Engineer: A single tyrosine stands out among the helices that form this site on a Weissella phage tail assembly chaperone. The binder is a nanobody, and both chains are numbered sequentially.

Target: MNIKVEQLAKKPFEVKGSVKNLKKTYIFQKEMAQMETLTEDNQGIEVFDAMADMIEKLIDYIDTMLHLTDKQREALEDLEQQEVINIAQYIAMKIMGMDDADIKKALSGEEESDEGLVTPEAE

Starting nanobody: QVQLQESGGGLVQAGGSLRLSCAASGSDVSFYITTWYRQAPGKQREWVATMFVNGFTDYASSVEGRFTLSRDNAKNTVYLQMNSLKPEDTAVYYCNLWQIGRNYWGQGTQVTVSS

Structure prediction before any mutation:
């Protein structure tokens, strides 16, 4: 499948929907969900350590799945946190078999629209 | 926005069964990773089972073979079928819908398993 991340490259990244990539994605999502649960149950320094670990895991997941060069990883680390989150989630949802229209709907939250306007905006 | 309502808890004898429901509104439940957690008094919240967006499921070893996740997209609901219940399964069960940076919880439903 082709995964377009214009912040890192002009050409789409080719990523296989392989069992290997599925397993990496299951592990990533499970770890992220569990780390988020930890931050809700804990206080103080443990919360900050968990947040730093979550950011590191986001970047490592994207790097691993897209096979980034060092230059591309540096560019990824220079993006805003929400942008990194959106990239990681987009990759994960593509690997899980969602199409771009459904991913856009899922990432944008609740929208009230019956007009069928589904053209994604590119940046 | 997204709201979750758990139901199906109650009092049951050991060896019995219950089915918990997690009904979502405000978004499509199939867009999220759905996880059941449970918390007994004085204990940390414990992971029970997860359904991934593609429908794959994973279970804690303590419940594997006894608990089964399923999803009904038409009702926008995820179910936890709990069989062969043990007193150790007594807890408040929480449904969680998760995406990275978006985390939604229900209020919980009490499950009490008597010996």
């Amino acid at each position: 499948m082709n995964i377009k991340v214009e912040q890192l490259a002009k050409k789409p990244f080719e990523v296989k929907g392989s069992v290997k990539n599925l397993k990496k994605t299951y592990i990533f999502q499970k770890e992220m969900a569990q780390m988020e649960t930890l931050t809700e149950d804990n206080q103080g320094i443990e919360v900050f350590d968990a947040m730093a670990d979550m950011i590191e895991k986001l970047i490592d997941y994207i790097d691993t799945m897209l096979h980034l060069t060092d230059k591309q990883r540096e560019a990824l680390e220079d993006l805003e946190q929400q942008e990194v989150i959106n990239i990681a989630q987009y990759i994960a949802m593509k690997i899980m078999g969602m199409d771009d229209a459904d991913i856009k709907k899922a990432l944008s939250g609740e929208e009230e629209s019956d007009e069928g306007l589904v053209t994604p905006e590119a940046e | 926005q997204v709201q979750l309502q758990e139901s199906g808890g109650g009092l049951v004898q050991a060896g019995g069964s219950l089915r918990l429901s997690c009904a979502a509104s405000g978004s499509d439940v199939s867009f999220y990773i759905t996880t059941w957690y449970r918390q007994a008094p004085g204990k940390q919240r414990e992971w029970v089972a997860t359904m991934f967006v593609n429908g794959f499921t994973d279970y804690a070893s303590s419940v594997e073979g006894r608990f089964t996740l399923s999803r009904d997209n038409a009702k926008n609901t995820v179910y936890l079928q709990m069989n062969s219940l043990k007193p150790e399964d007594t807890a408040v069960y929480y449904c969680n819908l998760w995406q990275i940076g978006r985390n939604y919880w229900g209020q919980g439903t009490q499950v009490t398993v008597s010996s």

Analyst: That is the target's Tyr26, which meets the binder's CDR2 loop. All structures and outcomes here are model predictions, so experiments might show something different.

Engineer: What does F31Y+W98R do?

Analyst: Predicted affinity is higher, and this variant becomes the incumbent. In CDR3, Trp98 lay against target Gln29, Met32, Ala33 and Glu36, hydrogen-bonding to the last. Arg98 keeps Ala33, forms a salt bridge with Glu36 and hydrogen-bonds to Thr37. In CDR1, Tyr31 retains the phenylalanine's contacts with target Met98, Lys105 and Ala106 but loses Asp102. Elsewhere, binder Phe52 and Ile100 gain contacts while framework Tyr37 and Trp47 lose theirs. Charge pairing plausibly helps, though neither replacement is isolated.

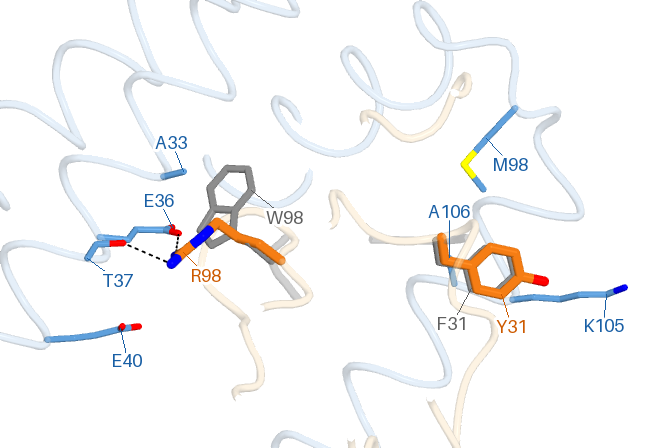
F31Y+W98R near target Glu36, Thr37, Met98 and Lys105, with old side chains gray, new ones orange and target residues blue. Only one of the repeated predictions is pictured each time, with dashes for its possible hydrogen bonds; the text goes by what most predictions agree on, which may be fewer bonds.

Engineer: And I100K, in CDR3?

Analyst: Predicted binding is weaker. Ile100 nestles among target Phe28, Ile85, Ala88 and Gln89. Lysine keeps only Gln89 of these and reaches to the backbone of target Leu107. The pose shifts, costing hydrogen bonds from binder Arg98 to target Thr37 and binder Gly101 to target Glu36. A charged tip probably suits this largely hydrophobic patch poorly.

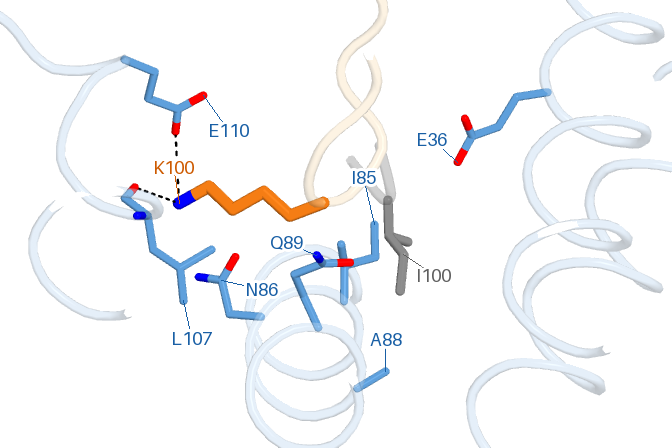
I100K with target Ile85, Ala88, Gln89 and Leu107.

Engineer: What about I100P+Y104D?

Analyst: It is far less likely to bind, by the model, and no reliable pose emerges. Proline constrains the backbone and may disturb the hydrogen bond Ile100 makes to target Gln89. Further along CDR3, aspartate puts a negative charge where Tyr104 grazed target Glu110. Either could be responsible.

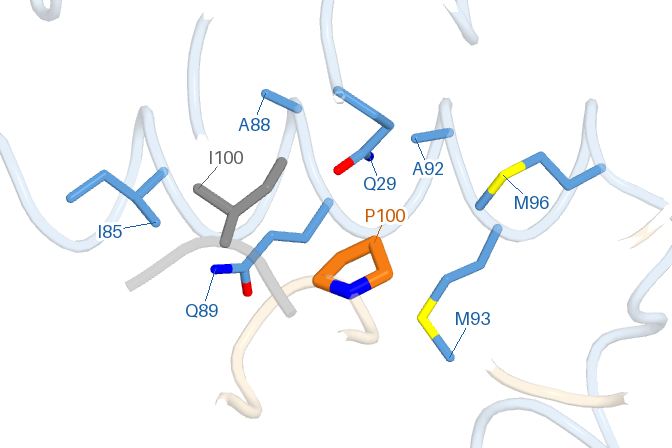
I100P with target Ile85, Ala88 and Gln89.

Engineer: How does F52V+G101H fare?

Analyst: Predicted affinity is much lower, with the placement unresolved. Phe52 in CDR2 spans target Tyr26, Gln29, Lys30 and Met96, a surface valine is probably too small to cover. Histidine also adds bulk where the binder's Gly101 backbone bonds to target Glu36.

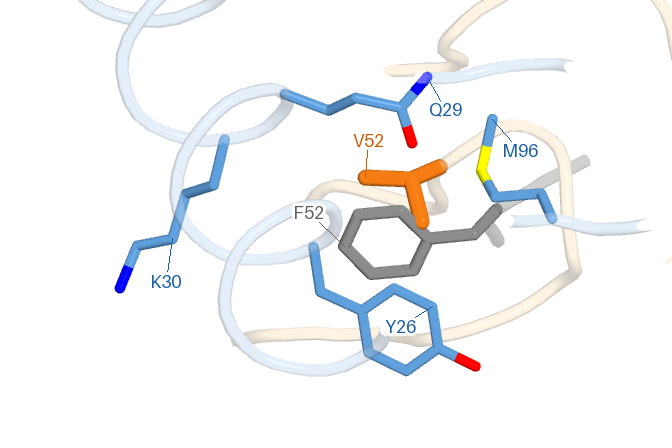
F52V with target Tyr26, Gln29, Lys30 and Met96.

Engineer: Take Y32H+N54L.

Analyst: That pair is expected to hurt greatly, and the model cannot dock it confidently. Leucine's side chain cannot hydrogen-bond to target Tyr26 as CDR2's Asn54 does. Tyr32 in CDR1 only brushes target Glu110, but it might support the loop's shape.

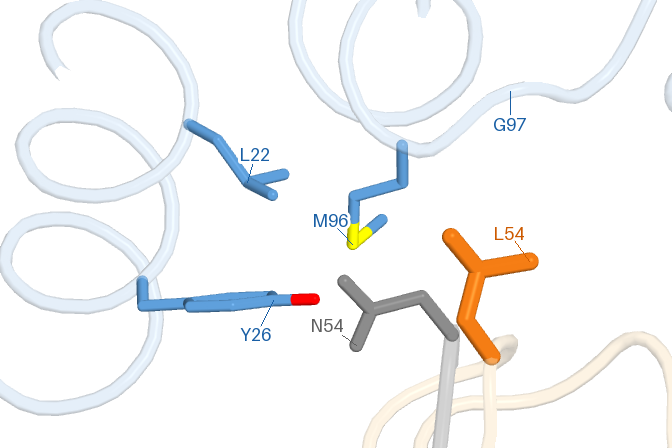
N54L with target Leu22, Tyr26 and Met96.

Engineer: What happens with Y32E+F52M?

Analyst: Predicted binding is far weaker, without a dependable pose. Methionine is hydrophobic but lacks the flat ring that Phe52 lays against the target's Tyr26 surface. The binder's Glu32 could also bring like charge toward target Glu110.

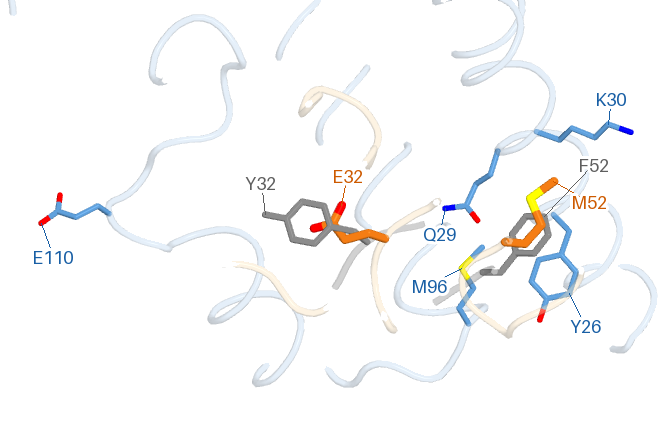
Y32E+F52M with target Tyr26, Met96 and Glu110.

Engineer: And Y31I+F52Y?

Analyst: By the model, this variant is much less likely to bind, and its orientation is uncertain. Tyrosine preserves the ring at binder position 52, though its hydroxyl may be hard to accommodate. Isoleucine removes the ring resting on target Met98, Lys105 and Ala106. The two effects cannot be separated.

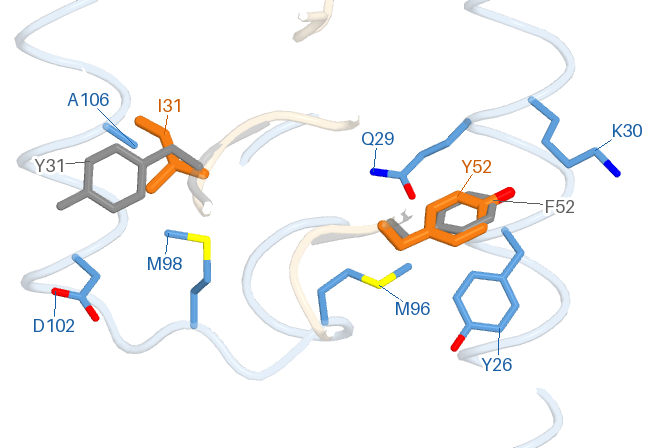
Y31I+F52Y laid onto the earlier design's pose, with target Tyr26, Met96, Met98 and Ala106.

Engineer: What does N54D+Q99L give?

Analyst: Predicted affinity is essentially unchanged, so the incumbent stays. Asp54, similar in shape to asparagine, keeps the hydrogen bond to target Tyr26 and the contact with Met96. In CDR3, Leu99 still touches target Gln89 but loses Met93. Both look tolerable, unless their effects cancel.

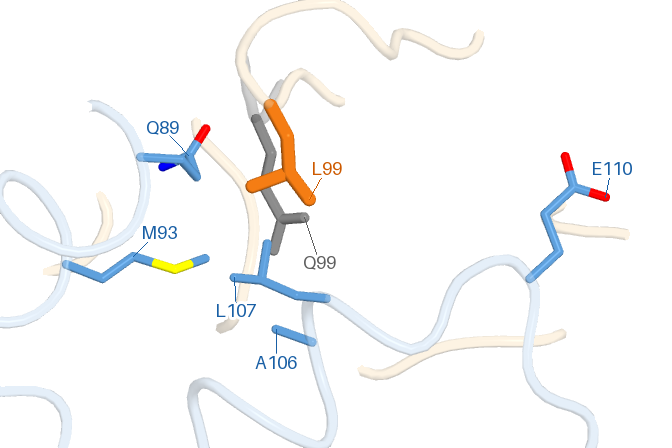
Q99L with target Gln89 and Met93.

Engineer: How about Y31S+R102P?

Analyst: Predicted binding is much weaker, and no trustworthy complex forms. Serine offers little of the surface Tyr31 presents to target Met98, Lys105 and Ala106. Proline removes Arg102's side chain from beside target Glu110 and may distort CDR3.

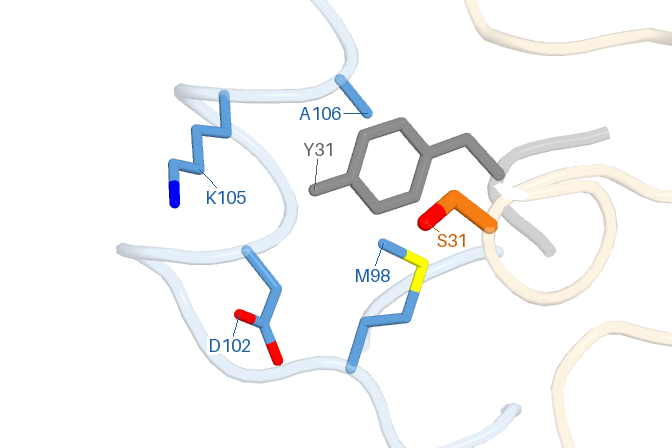
Y31S with target Met98, Lys105 and Ala106.

Engineer: Consider I100F+R102M.

Analyst: The combination is expected to hurt severely, leaving the pose undetermined. Phenylalanine is hydrophobic but may be too large for Ile100's place between target Phe28 and Ile85. Methionine also removes a positive charge next to target Glu110, so size is only one candidate explanation.

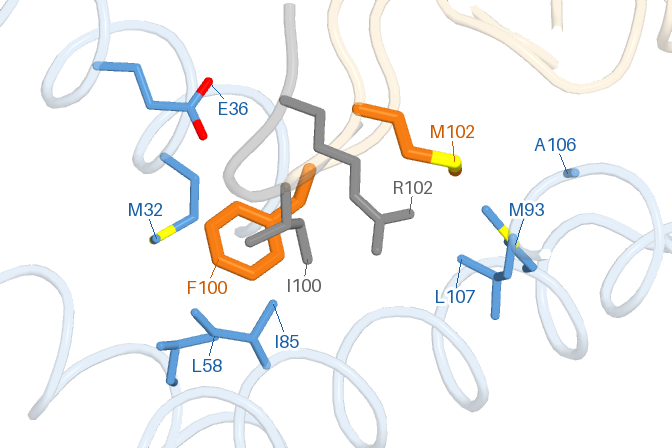
I100F+R102M with target Met32, Ile85, Met93 and Leu107.

Engineer: What of Y31F+R98E?

Analyst: Predicted affinity is far lower. Phe31 simply recovers its starting contacts, including target Asp102. The binder's Glu98 still touches target Ala33, but loses the Thr37 hydrogen bond and puts like charge beside Glu36, where arginine made a salt bridge. Repulsion is the likelier cause, although the ring changes too.

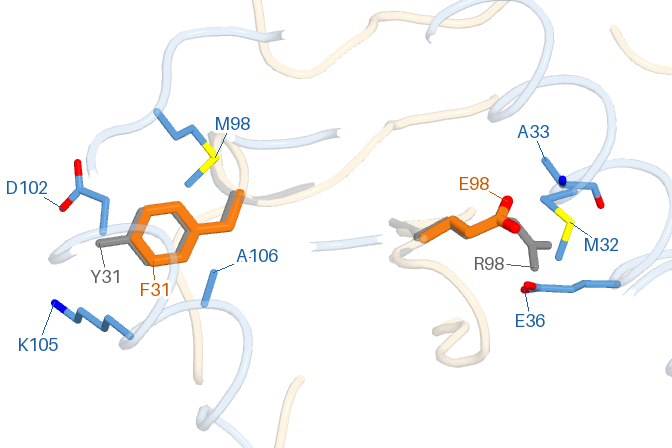
Y31F+R98E with target Ala33, Glu36, Met98 and Asp102.

Engineer: And Y104H alone?

Analyst: Predicted binding is about the same, and the incumbent stands. His104 hydrogen-bonds to target Glu110, which the tyrosine hardly reached. A new hydrogen bond need not pay off, perhaps because it competes with water.

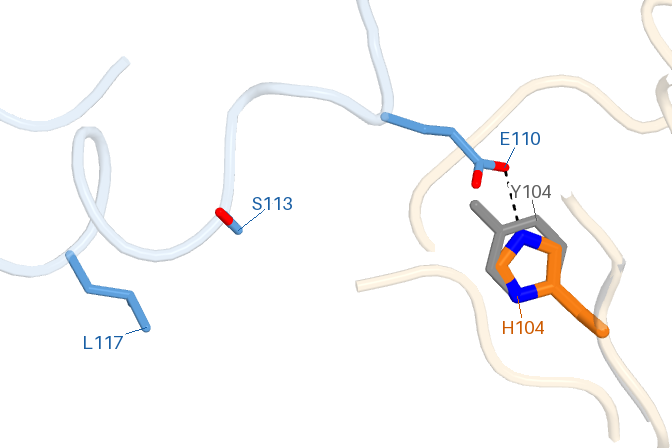
Y104H with target Glu110, Ser113 and Leu117.

Engineer: What does F56V+D58Q do in CDR2?

Analyst: It is far less likely to bind, by the model. Val56 still meets target Tyr26, though without an aromatic face. Neutral Gln58 only skims target Lys30, where Asp58 formed a salt bridge. Losing the ring, the charge or both could account for it.

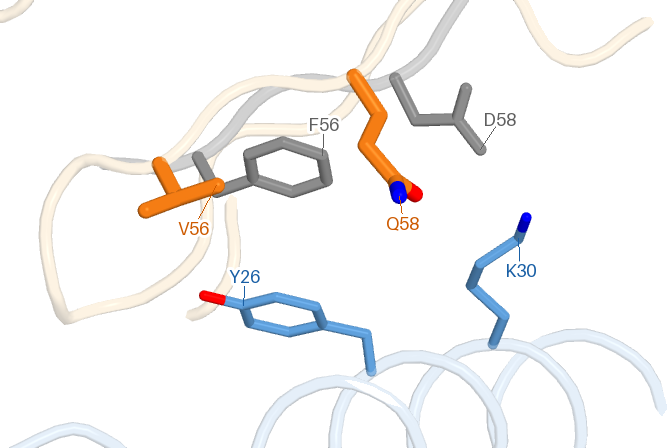
F56V+D58Q with target Tyr26 and Lys30.

Engineer: How does Y32A+F52I compare?

Analyst: Predicted affinity is much lower, with no settled pose. Alanine strips the ring from binder position 32, near target Glu110, and branched isoleucine probably cannot reproduce Phe52's broad contact with target Tyr26, Gln29, Lys30 and Met96. Every replacement of either residue fares badly, but always alongside another change.

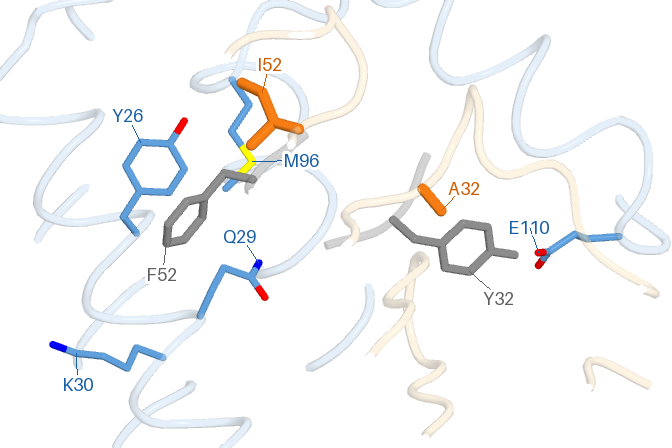
Y32A+F52I with target Tyr26, Lys30, Met96 and Glu110.

Engineer: What about N103S+Y104H?

Analyst: Predicted binding is stronger, making this the incumbent. In CDR3, Ser103 keeps asparagine's hydrogen bond to target Glu40, while His104 holds no steady contact. Binder Arg98 gains a salt bridge with Glu40, perhaps because the smaller serine leaves room. Since Y104H alone is neutral, the gain points to serine, by itself or together with histidine.

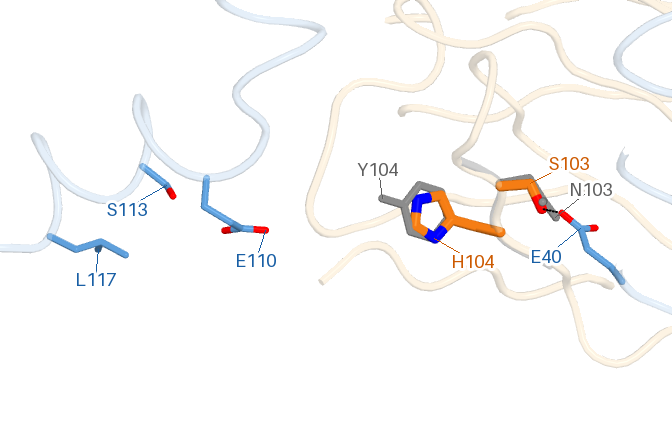
N103S+Y104H with target Glu40 and Glu110.

Engineer: And I33T, in CDR1?

Analyst: It is expected to help and is carried forward. Ile33 rested against target Gln29, whereas the smaller, more polar Thr33 scarcely touches it. The contacts do not explain the gain.

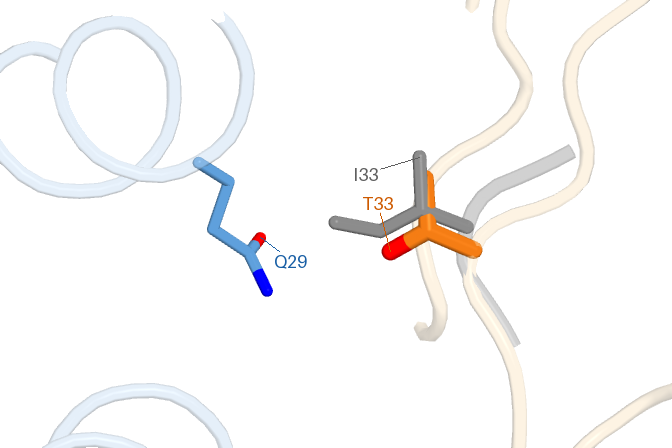
I33T with target Gln29.

Engineer: Which design comes out best overall?

Analyst: The one carrying F31Y+I33T+W98R+N103S+Y104H. Its predicted affinity is far higher than the starting nanobody's, and its interface is confidently modelled. In this complex, binder Tyr32 and His104 both hydrogen-bond to target Glu110, and framework Arg45 pairs with target Asp41.

Final sequence: QVQLQESGGGLVQAGGSLRLSCAASGSDVSYYTTTWYRQAPGKQREWVATMFVNGFTDYASSVEGRFTLSRDNAKNTVYLQMNSLKPEDTAVYYCNLRQIGRSHWGQGTQVTVSS

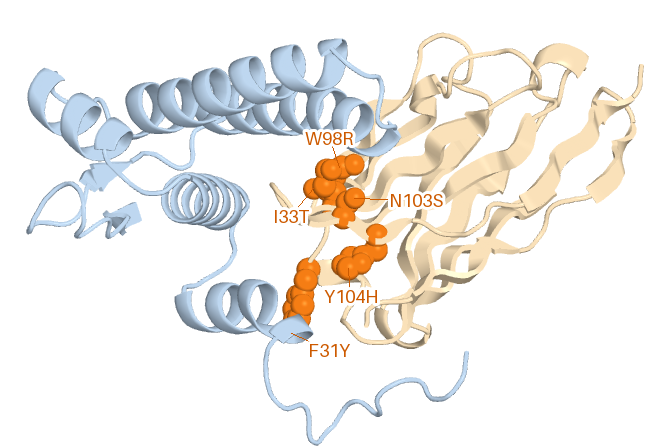
The whole final complex, target pale blue and binder pale orange, with side chains that differ from the start as orange spheres.

Engineer: So what does this target want from a binder?

Analyst: The predictions favor a positive charge at binder position 98, facing target Glu36 and Glu40, with a small hydrogen-bonding neighbor at 103. They favor isoleucine at 100 for the patch around target Phe28 and Ile85, and threonine over isoleucine at 33.

Around target Tyr26 and Lys30, they favor keeping the binder's Phe52 and Phe56, a hydrogen-bonding side chain at 54 and a negative charge at 58. Aromatic rings at binder positions 31 and 32 also look worth keeping. This evidence comes from paired replacements, so it is less certain.

They disfavor lysine at binder position 100 and, again from pairs, an acid at 98, a large ring at 100 and proline at 100 or 102.